A phenylalanine on an exposed loop marks the binding site of this target, a bacterial SnoaL-like domain-containing protein. Both helices of a 64-residue minibinder lie against that ring.

Target sequence: MTDMSDIERLIAIEDIRVLKSRRDRACDTKDWDLYRALHADDHVSHNQGFERWDSADIMIENVKALLGKGRTTVHHSHTPDITFESATKAKGIWGMEDLIFDSETEELLIHGFGFYHETYEKRDGKWLFTSRQLKRTLVRTSPETKKA

Starting binder: SIEEEIEKEYKKLAKVNKKLIKKIKELQDSGDDSEDGKKLVSLLQLMILQRAANFQVKVFKLRQ

Predicted structure:
């Protein structure tokens, strides 16, 4: 239970929705300055299949290596379940769909479904991402893997 | 246990993917804009992304 009024909670939820929208847009338009700015310096990525990334700087270096050139991405996040641990700390679970295309051929390579589990913290008046873990429930892959 | 098997596979995959990401960074830092260099980076990116995504789904299924 948090010490937040209903209106404070609703405002914070809307601010977090905008934060998430900006990250999806930043990634999909390759606006890496915006992408980095949305994350706390001590952000932790817990994505299975990768080492834990213990800072936003490590995270963005790796995201740029994987998605920065040659990949066209679409990230859509839906209907968050946002809860508060305090007025400045929150958790979110987002339904998500992501698509990754070859930028040259526009062939769909990965079409994934799942849920982002995230945390957020309000620092200096701004909500920032502090952790993320993608829990996939389904993925479809495509002909580039068949050709290999 | 299921969780011990997941942890073992996770550690192995994470180690491989770390090495492959390092290779991508080296190729990109070299400034090689040749078609062969671009194709190698593209292949490495897909291998990493596909294997991680498949593992994430596998974990979900094993925990059901």
């Amino acid at each position: 239970m948090t010490d937040m009024s209903d209106i404070e909670r609703l405002i914070a939820i809307e601010d977090i929705r905008v934060l998430k929208s900006r990250r999806d847009r930043a990634c999909d338009t390759k606006d890496w300055d915006l992408y980095r700015a949305l994350h706390a310096d001590d952000h932790v990525s817990h994505n299975q299949g990768f080492e834990r990334w213990d800072s936003a700087d490590i995270m963005i270096e790796n995201v740029k290596a994987l998605l920065g050139k040659g990949r066209t991405t679409v990230h859509h996040s839906h209907t968050p379940d946002i809860t508060f641990e305090s007025a400045t700390k929150a958790k979110g679970i987002w339904g998500m769909e992501d698509l990754i295309f070859d930028s040259e051929t526009e062939e769909l390579l990965i079409h994934g479904f799942g849920f982002y589990h995230e945390t957020y913290e309000k620092r200096d008046g701004k909500w920032l991402f502090t952790s993320r873990q993608l829990k996939r429930t389904l993925v479809r892959t495509s002909p580039e893997t068949k050709k290999a | 246990s299921i969780e011990e098997e997941i942890e073992k596979e996770y550690k192995k995959l994470a180690k491989v993917n770390k090495k492959l990401i390092k290779k991508i960074k080296e190729l990109q830092d070299s400034g090689d804009d040749s078609e062969d260099g671009k194709k190698l980076v593209s292949l490495l990116q897909l291998m990493i992304l596909q294997r991680a995504a498949n593992f994430q789904v596998k974990v979900f299924k094993l925990r059901q």

All structures and binding effects described here are computed, not measured. Each candidate makes two changes to the baseline, the best binder so far, and they carry forward only if it ranks higher.

## Candidate 1

What do the binder changes L13->F in helix 1 and L46->R in helix 2 do?

Result: Computed binding is about the same. F13 rests on target G49 as the leucine did. R46 trades packing on target I110 and T145 for a salt bridge to E107 and hydrogen bonds to S142 and P143, apparently an even exchange.

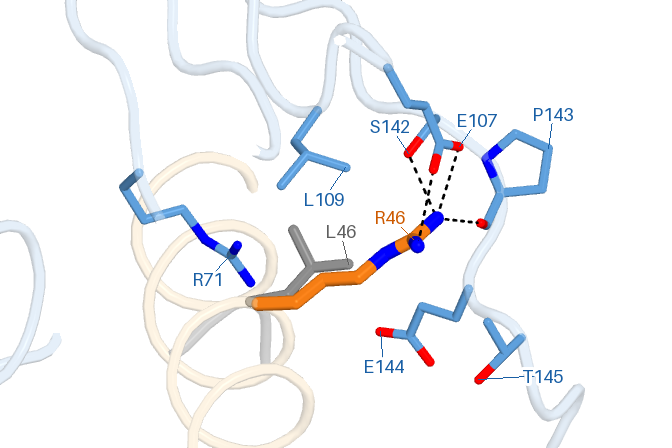
L46->R near target E107, L109 and S142, with the old side chain gray, the new one orange and target residues blue. Throughout, dashed lines are the polar contacts of just the one model drawn; the discussion ignores those that don't recur across predictions.

## Candidate 2

How does helix 1 take K18->L and K25->L?

Result: The rank holds steady. The leucines still touch target E51, E61 and A65, but lose both salt bridges and a hydrogen bond to N62. Those polar links may add little, or nonpolar contact may compensate.

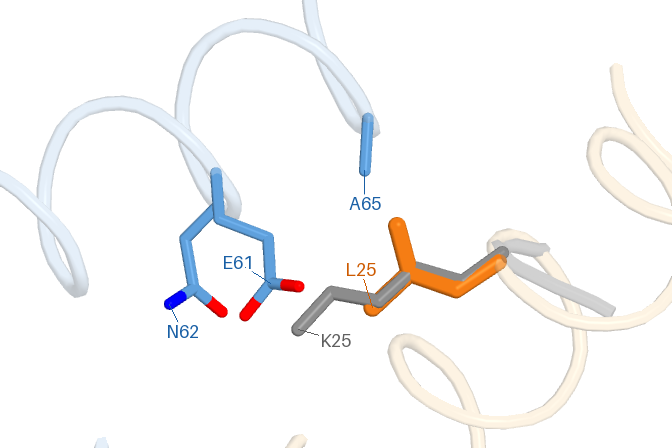
K25->L beside target E61, N62 and A65.

## Candidate 3

What follows from Q45->M and V57->K in helix 2?

Result: Predicted affinity decreases sharply. Methionine cannot reproduce the glutamine's hydrogen bonds to the target backbone at A65, L66 and K69. K57 bonds to the backbone of target V139 but gives up valine's fit against strand residues R136 to V139. Either loss could be responsible.

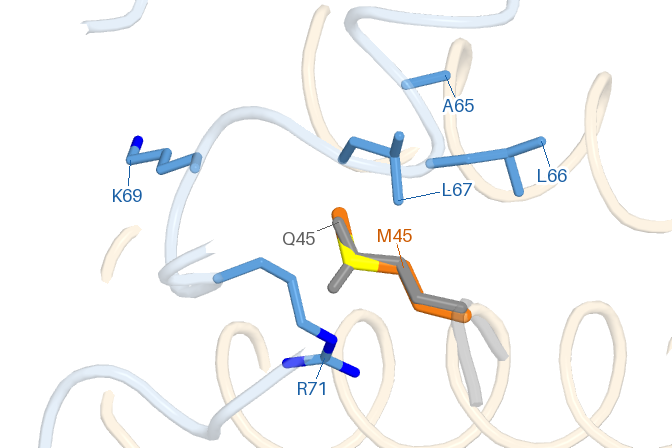
Q45->M among target A65, L66, K69 and R71.

## Candidate 4

What about Q28->K in helix 1 with N54->F in helix 2?

Result: The calculation disfavors it. Both positions previously only grazed the target; now K28 bonds to its K64 backbone and F54 lies on its V139 and T141. However, binder Q45 loses its bonds to target L66 and K69, which may outweigh these additions.

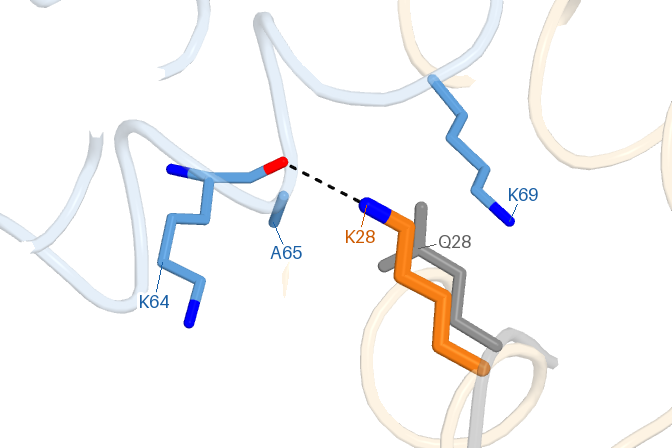
Q28->K near target K64, A65 and K69.

## Candidate 5

How do L49->D and A52->M fare, midway along helix 2?

Result: Computed binding goes down. D49 forms a salt bridge with target R71 but abandons L66 and L67, while M52 spreads from target F50 onto Q48 and G49. Burying a charge is plausibly costly, though the bulkier methionine could also disturb the loop.

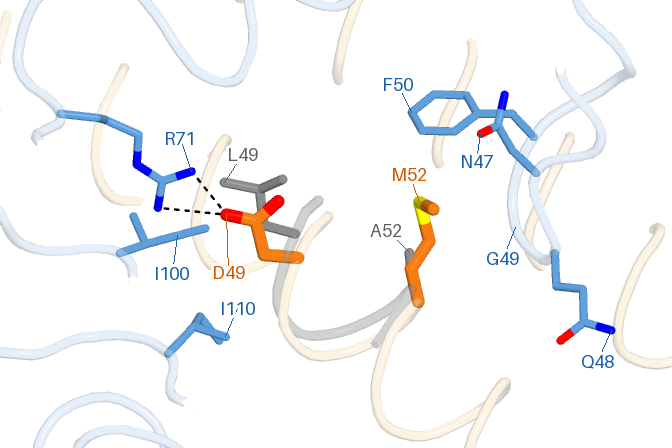
L49->D and A52->M with target Q48, G49, F50 and R71.

## Candidate 6

Do I48->V and F55->L in helix 2 alter the ranking?

Result: It stays roughly level. V48 still reaches target F50 and L66, whereas L55 loses steady contact with target Q48, suggesting that the ring at position 55 is dispensable.

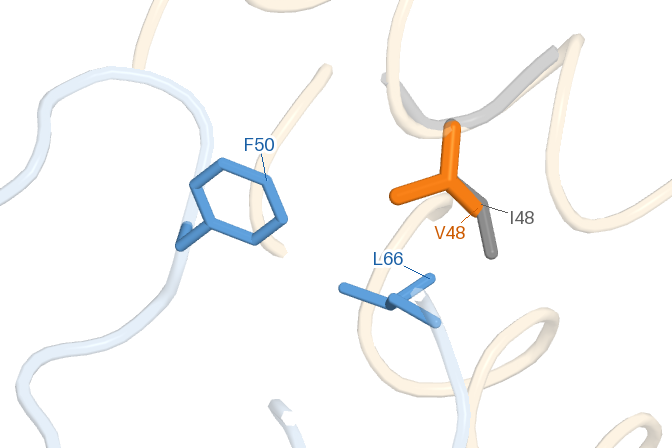
I48->V against target F50 and L66.

## Candidate 7

What happens with K25->I in helix 1 and N54->E in helix 2?

Result: The candidate ranks higher and becomes the baseline. I25 keeps contact with target E61 and A65 without the lysine's polar bonds, and binder I21 gains target N62. Position 54 still only brushes target V139. Snugger nonpolar packing may help, but leucine at 25 brought similar contacts without a gain in candidate 2, and neither change is tested alone.

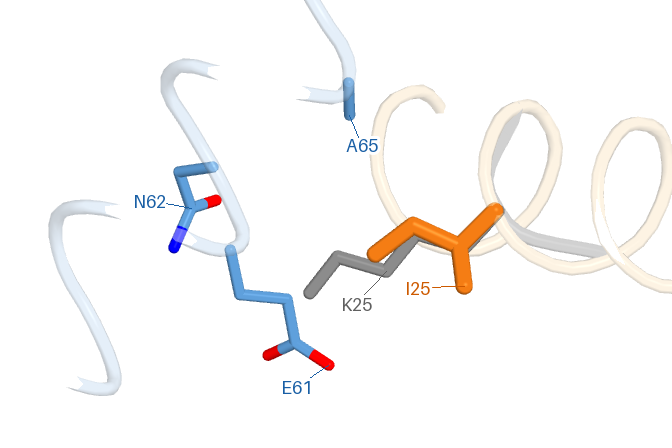
K25->I beside target E61, N62 and A65.

## Candidate 8

How do K18->R and I25->G in helix 1 compare with this baseline?

Result: They are predicted to weaken binding. Arginine preserves the salt bridge to target E51, but glycine leaves target E61 and A65 uncovered. That loss, with glycine's poor helix propensity, is the likelier cause.

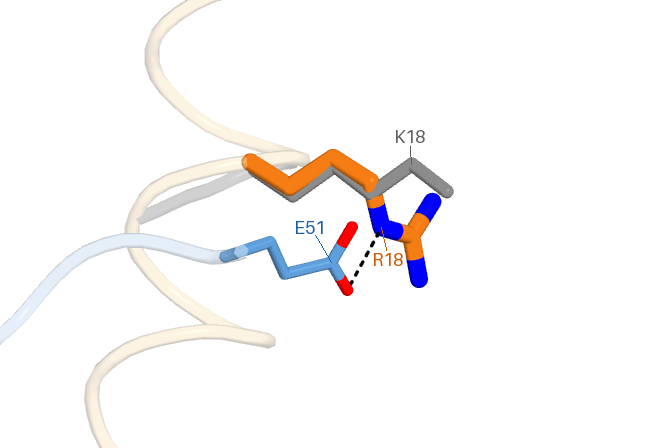
K18->R next to target E51.

## Candidate 9

What is the effect of Y10->M and A14->E in helix 1?

Result: Predicted affinity is essentially unchanged. M10 retains target Q48 but loses G49 and F50, including a backbone hydrogen bond. E14 adds target G49 to the alanine's contacts with F50 and E51, perhaps compensating.

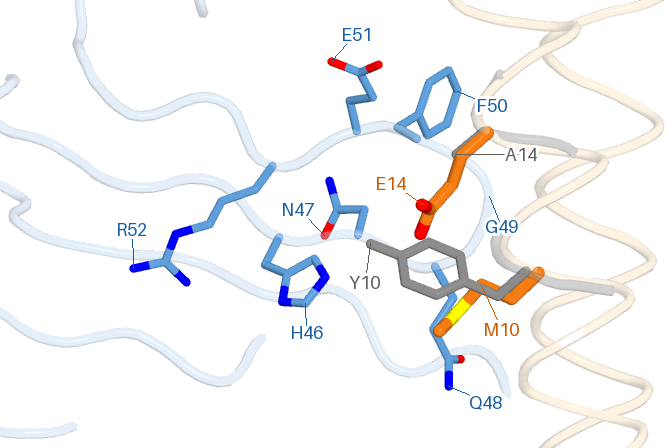
Y10->M and A14->E along target Q48, G49, F50 and E51.

## Candidate 10

Where do L13->R and K18->E in helix 1 leave the design?

Result: It ranks lower. R13 largely withdraws from target G49, and E18 replaces a salt bridge to target E51 with a nearby like charge. Binder L46 and Q50 also lose packing against target T145. Any of these might contribute.

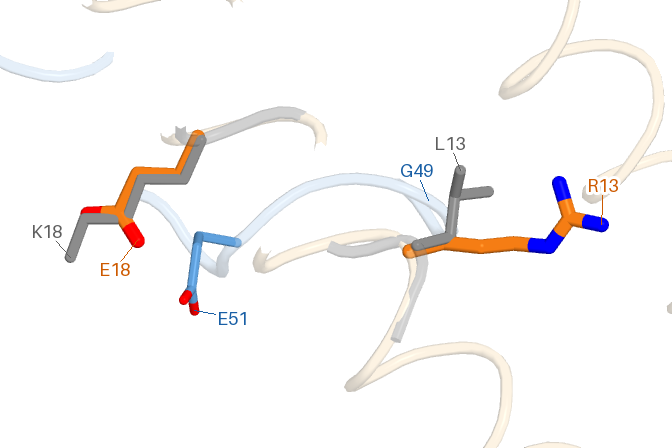
L13->R and K18->E near target G49 and E51.

## Candidate 11

What comes of Y10->D in helix 1 and Q50->A in helix 2?

Result: Predicted affinity increases, and both changes join the baseline. D10 stays against target Q48, with its backbone hydrogen-bond partner now G49 instead of F50. A50 sheds most of the glutamine's contact with target T141 and T145. These contacts do not readily explain the gain.

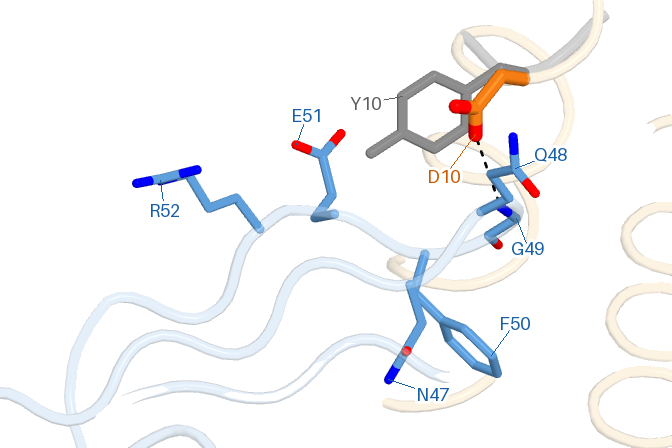
Y10->D beside target Q48, G49 and F50.

## Candidate 12

How does K18->E fare when paired with F55->Y in helix 2?

Result: The calculation has no clear preference. Y55 meets target Q48 as phenylalanine did. E18 again approaches the like charge of target E51, but this baseline has no salt bridge there to lose. Repulsion alone therefore seems insufficient to explain candidate 10.

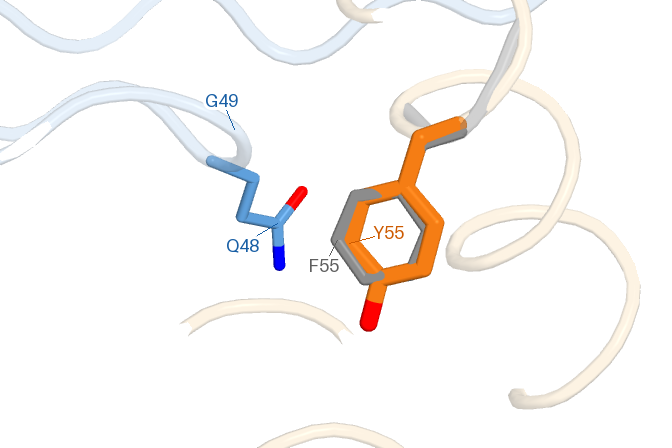
F55->Y near target Q48 and G49.

## Candidate 13

What do F60->H and R63->T do at the end of helix 2?

Result: Computed binding hardly moves. The histidine ring takes over the contact with target T137, and T63 forfeits only a glancing touch on target Q48.

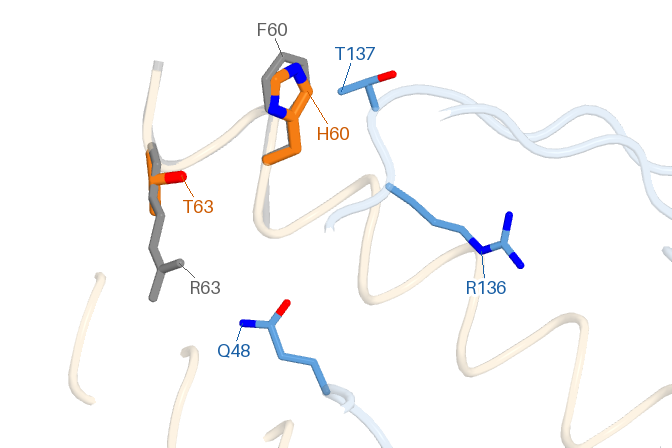
F60->H and R63->T with target Q48, R136 and T137.

## Candidate 14

How does helix 2 respond to M47->T and I48->V?

Result: The candidate ranks alongside the baseline. T47 mostly lets go of target A148, while V48 again preserves contact with target F50 and L66. A slightly smaller branched side chain appears adequate at 48.

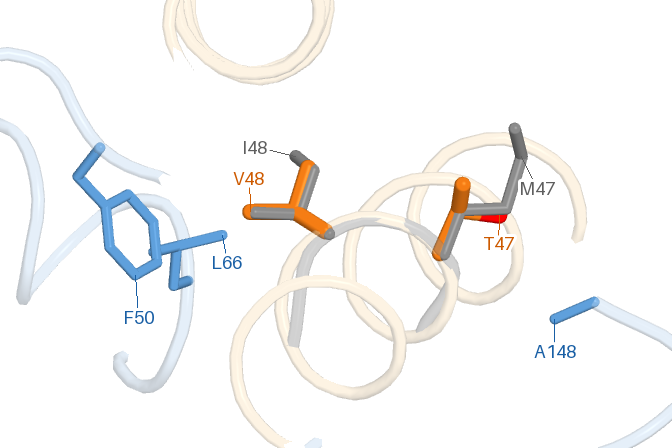
M47->T and I48->V with target F50, L66 and A148.

## Candidate 15

What about the helix 2 neighbors E54->L and F55->I?

Result: Predicted affinity stays much the same. L54 makes fuller contact with target V139, and I55 retains target Q48. Extra nonpolar contact at this edge seems to offer little.

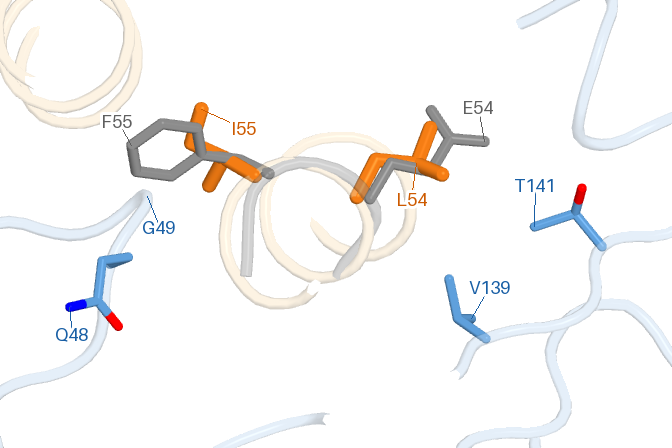
E54->L and F55->I near target Q48 and V139.

## Candidate 16

What do L43->P and Q45->E do in helix 2?

Result: The calculation strongly disfavors them and cannot place the binder reliably, so the new contacts are unknown. Proline, replacing a leucine that touched target A148, probably distorts the helix. Glutamate cannot donate the glutamine's hydrogen bonds to the target backbone. Either could undo the fit.

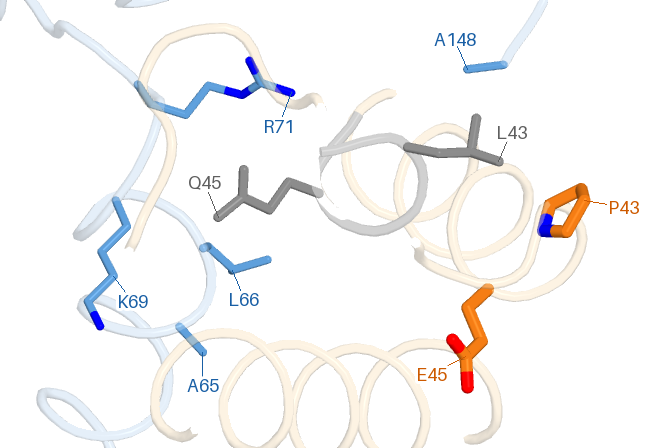
L43->P and Q45->E, laid onto the baseline's pose, near target A65, L66, K69, R71 and A148.

## Candidate 17

How do I24->E in helix 1 and F60->N in helix 2 rank?

Result: They rank lower. E24 still touches target A65 but puts a charge against its methyl group. N60 contacts target R136 instead of T137, and binder Q45 loses its bond to target L66. Poorer nonpolar packing at either changed position is a plausible cause.

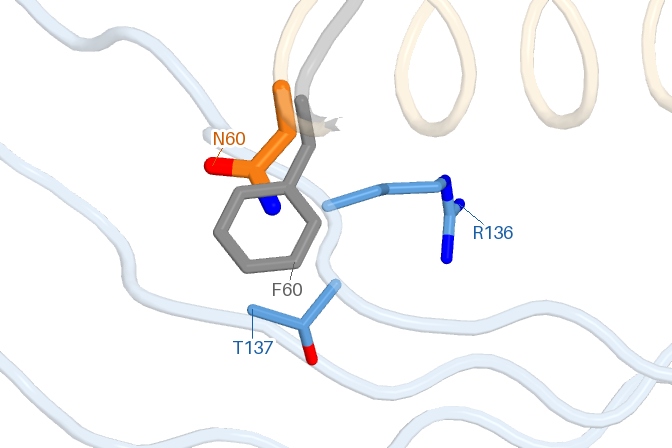
F60->N beside target R136 and T137.

## What the target wants

The best design is candidate 11, which carries Y10->D, K25->I, Q50->A and N54->E. It ranks above the start and has a confidently predicted interface.

Final binder: SIEEEIEKEDKKLAKVNKKLIKKIIELQDSGDDSEDGKKLVSLLQLMILARAAEFQVKVFKLRQ

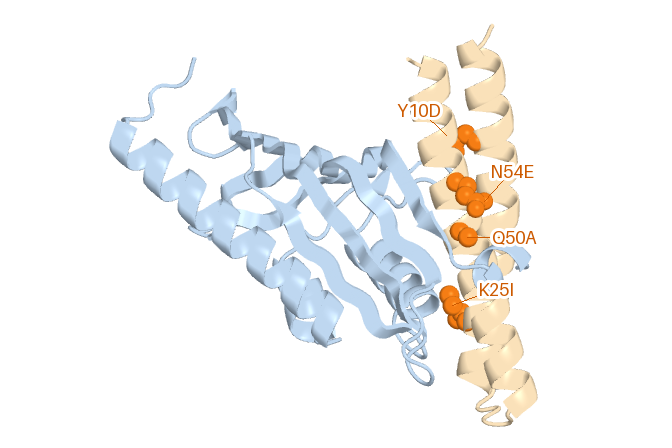
The final complex, with the target pale blue, the binder pale orange and side chains that differ from the start as orange spheres.

The predictions favor an unbroken helix 2 with glutamine at 45, whose amide bonds to the target backbone at A65, L66 and K69. Around it they favor nonpolar side chains: binder I21, I48, L49 and A52 over target F50, L66 and L67, and binder I24 and I25 on target A65. Along the target strand from R136 to V139, the favored designs keep valine at binder position 57 and a ring at 60. Binder N17, S42 and Q56 supply further hydrogen bonds, though they, like I21, are never varied.

Binder positions 10, 46, 54 and 55 accept varied chemistry, and the helix 1 salt bridges appear optional. Judging from paired changes, the predictions argue against replacing Q45, placing charges at 24, 49 or 57, and putting glycine at 25 or proline at 43.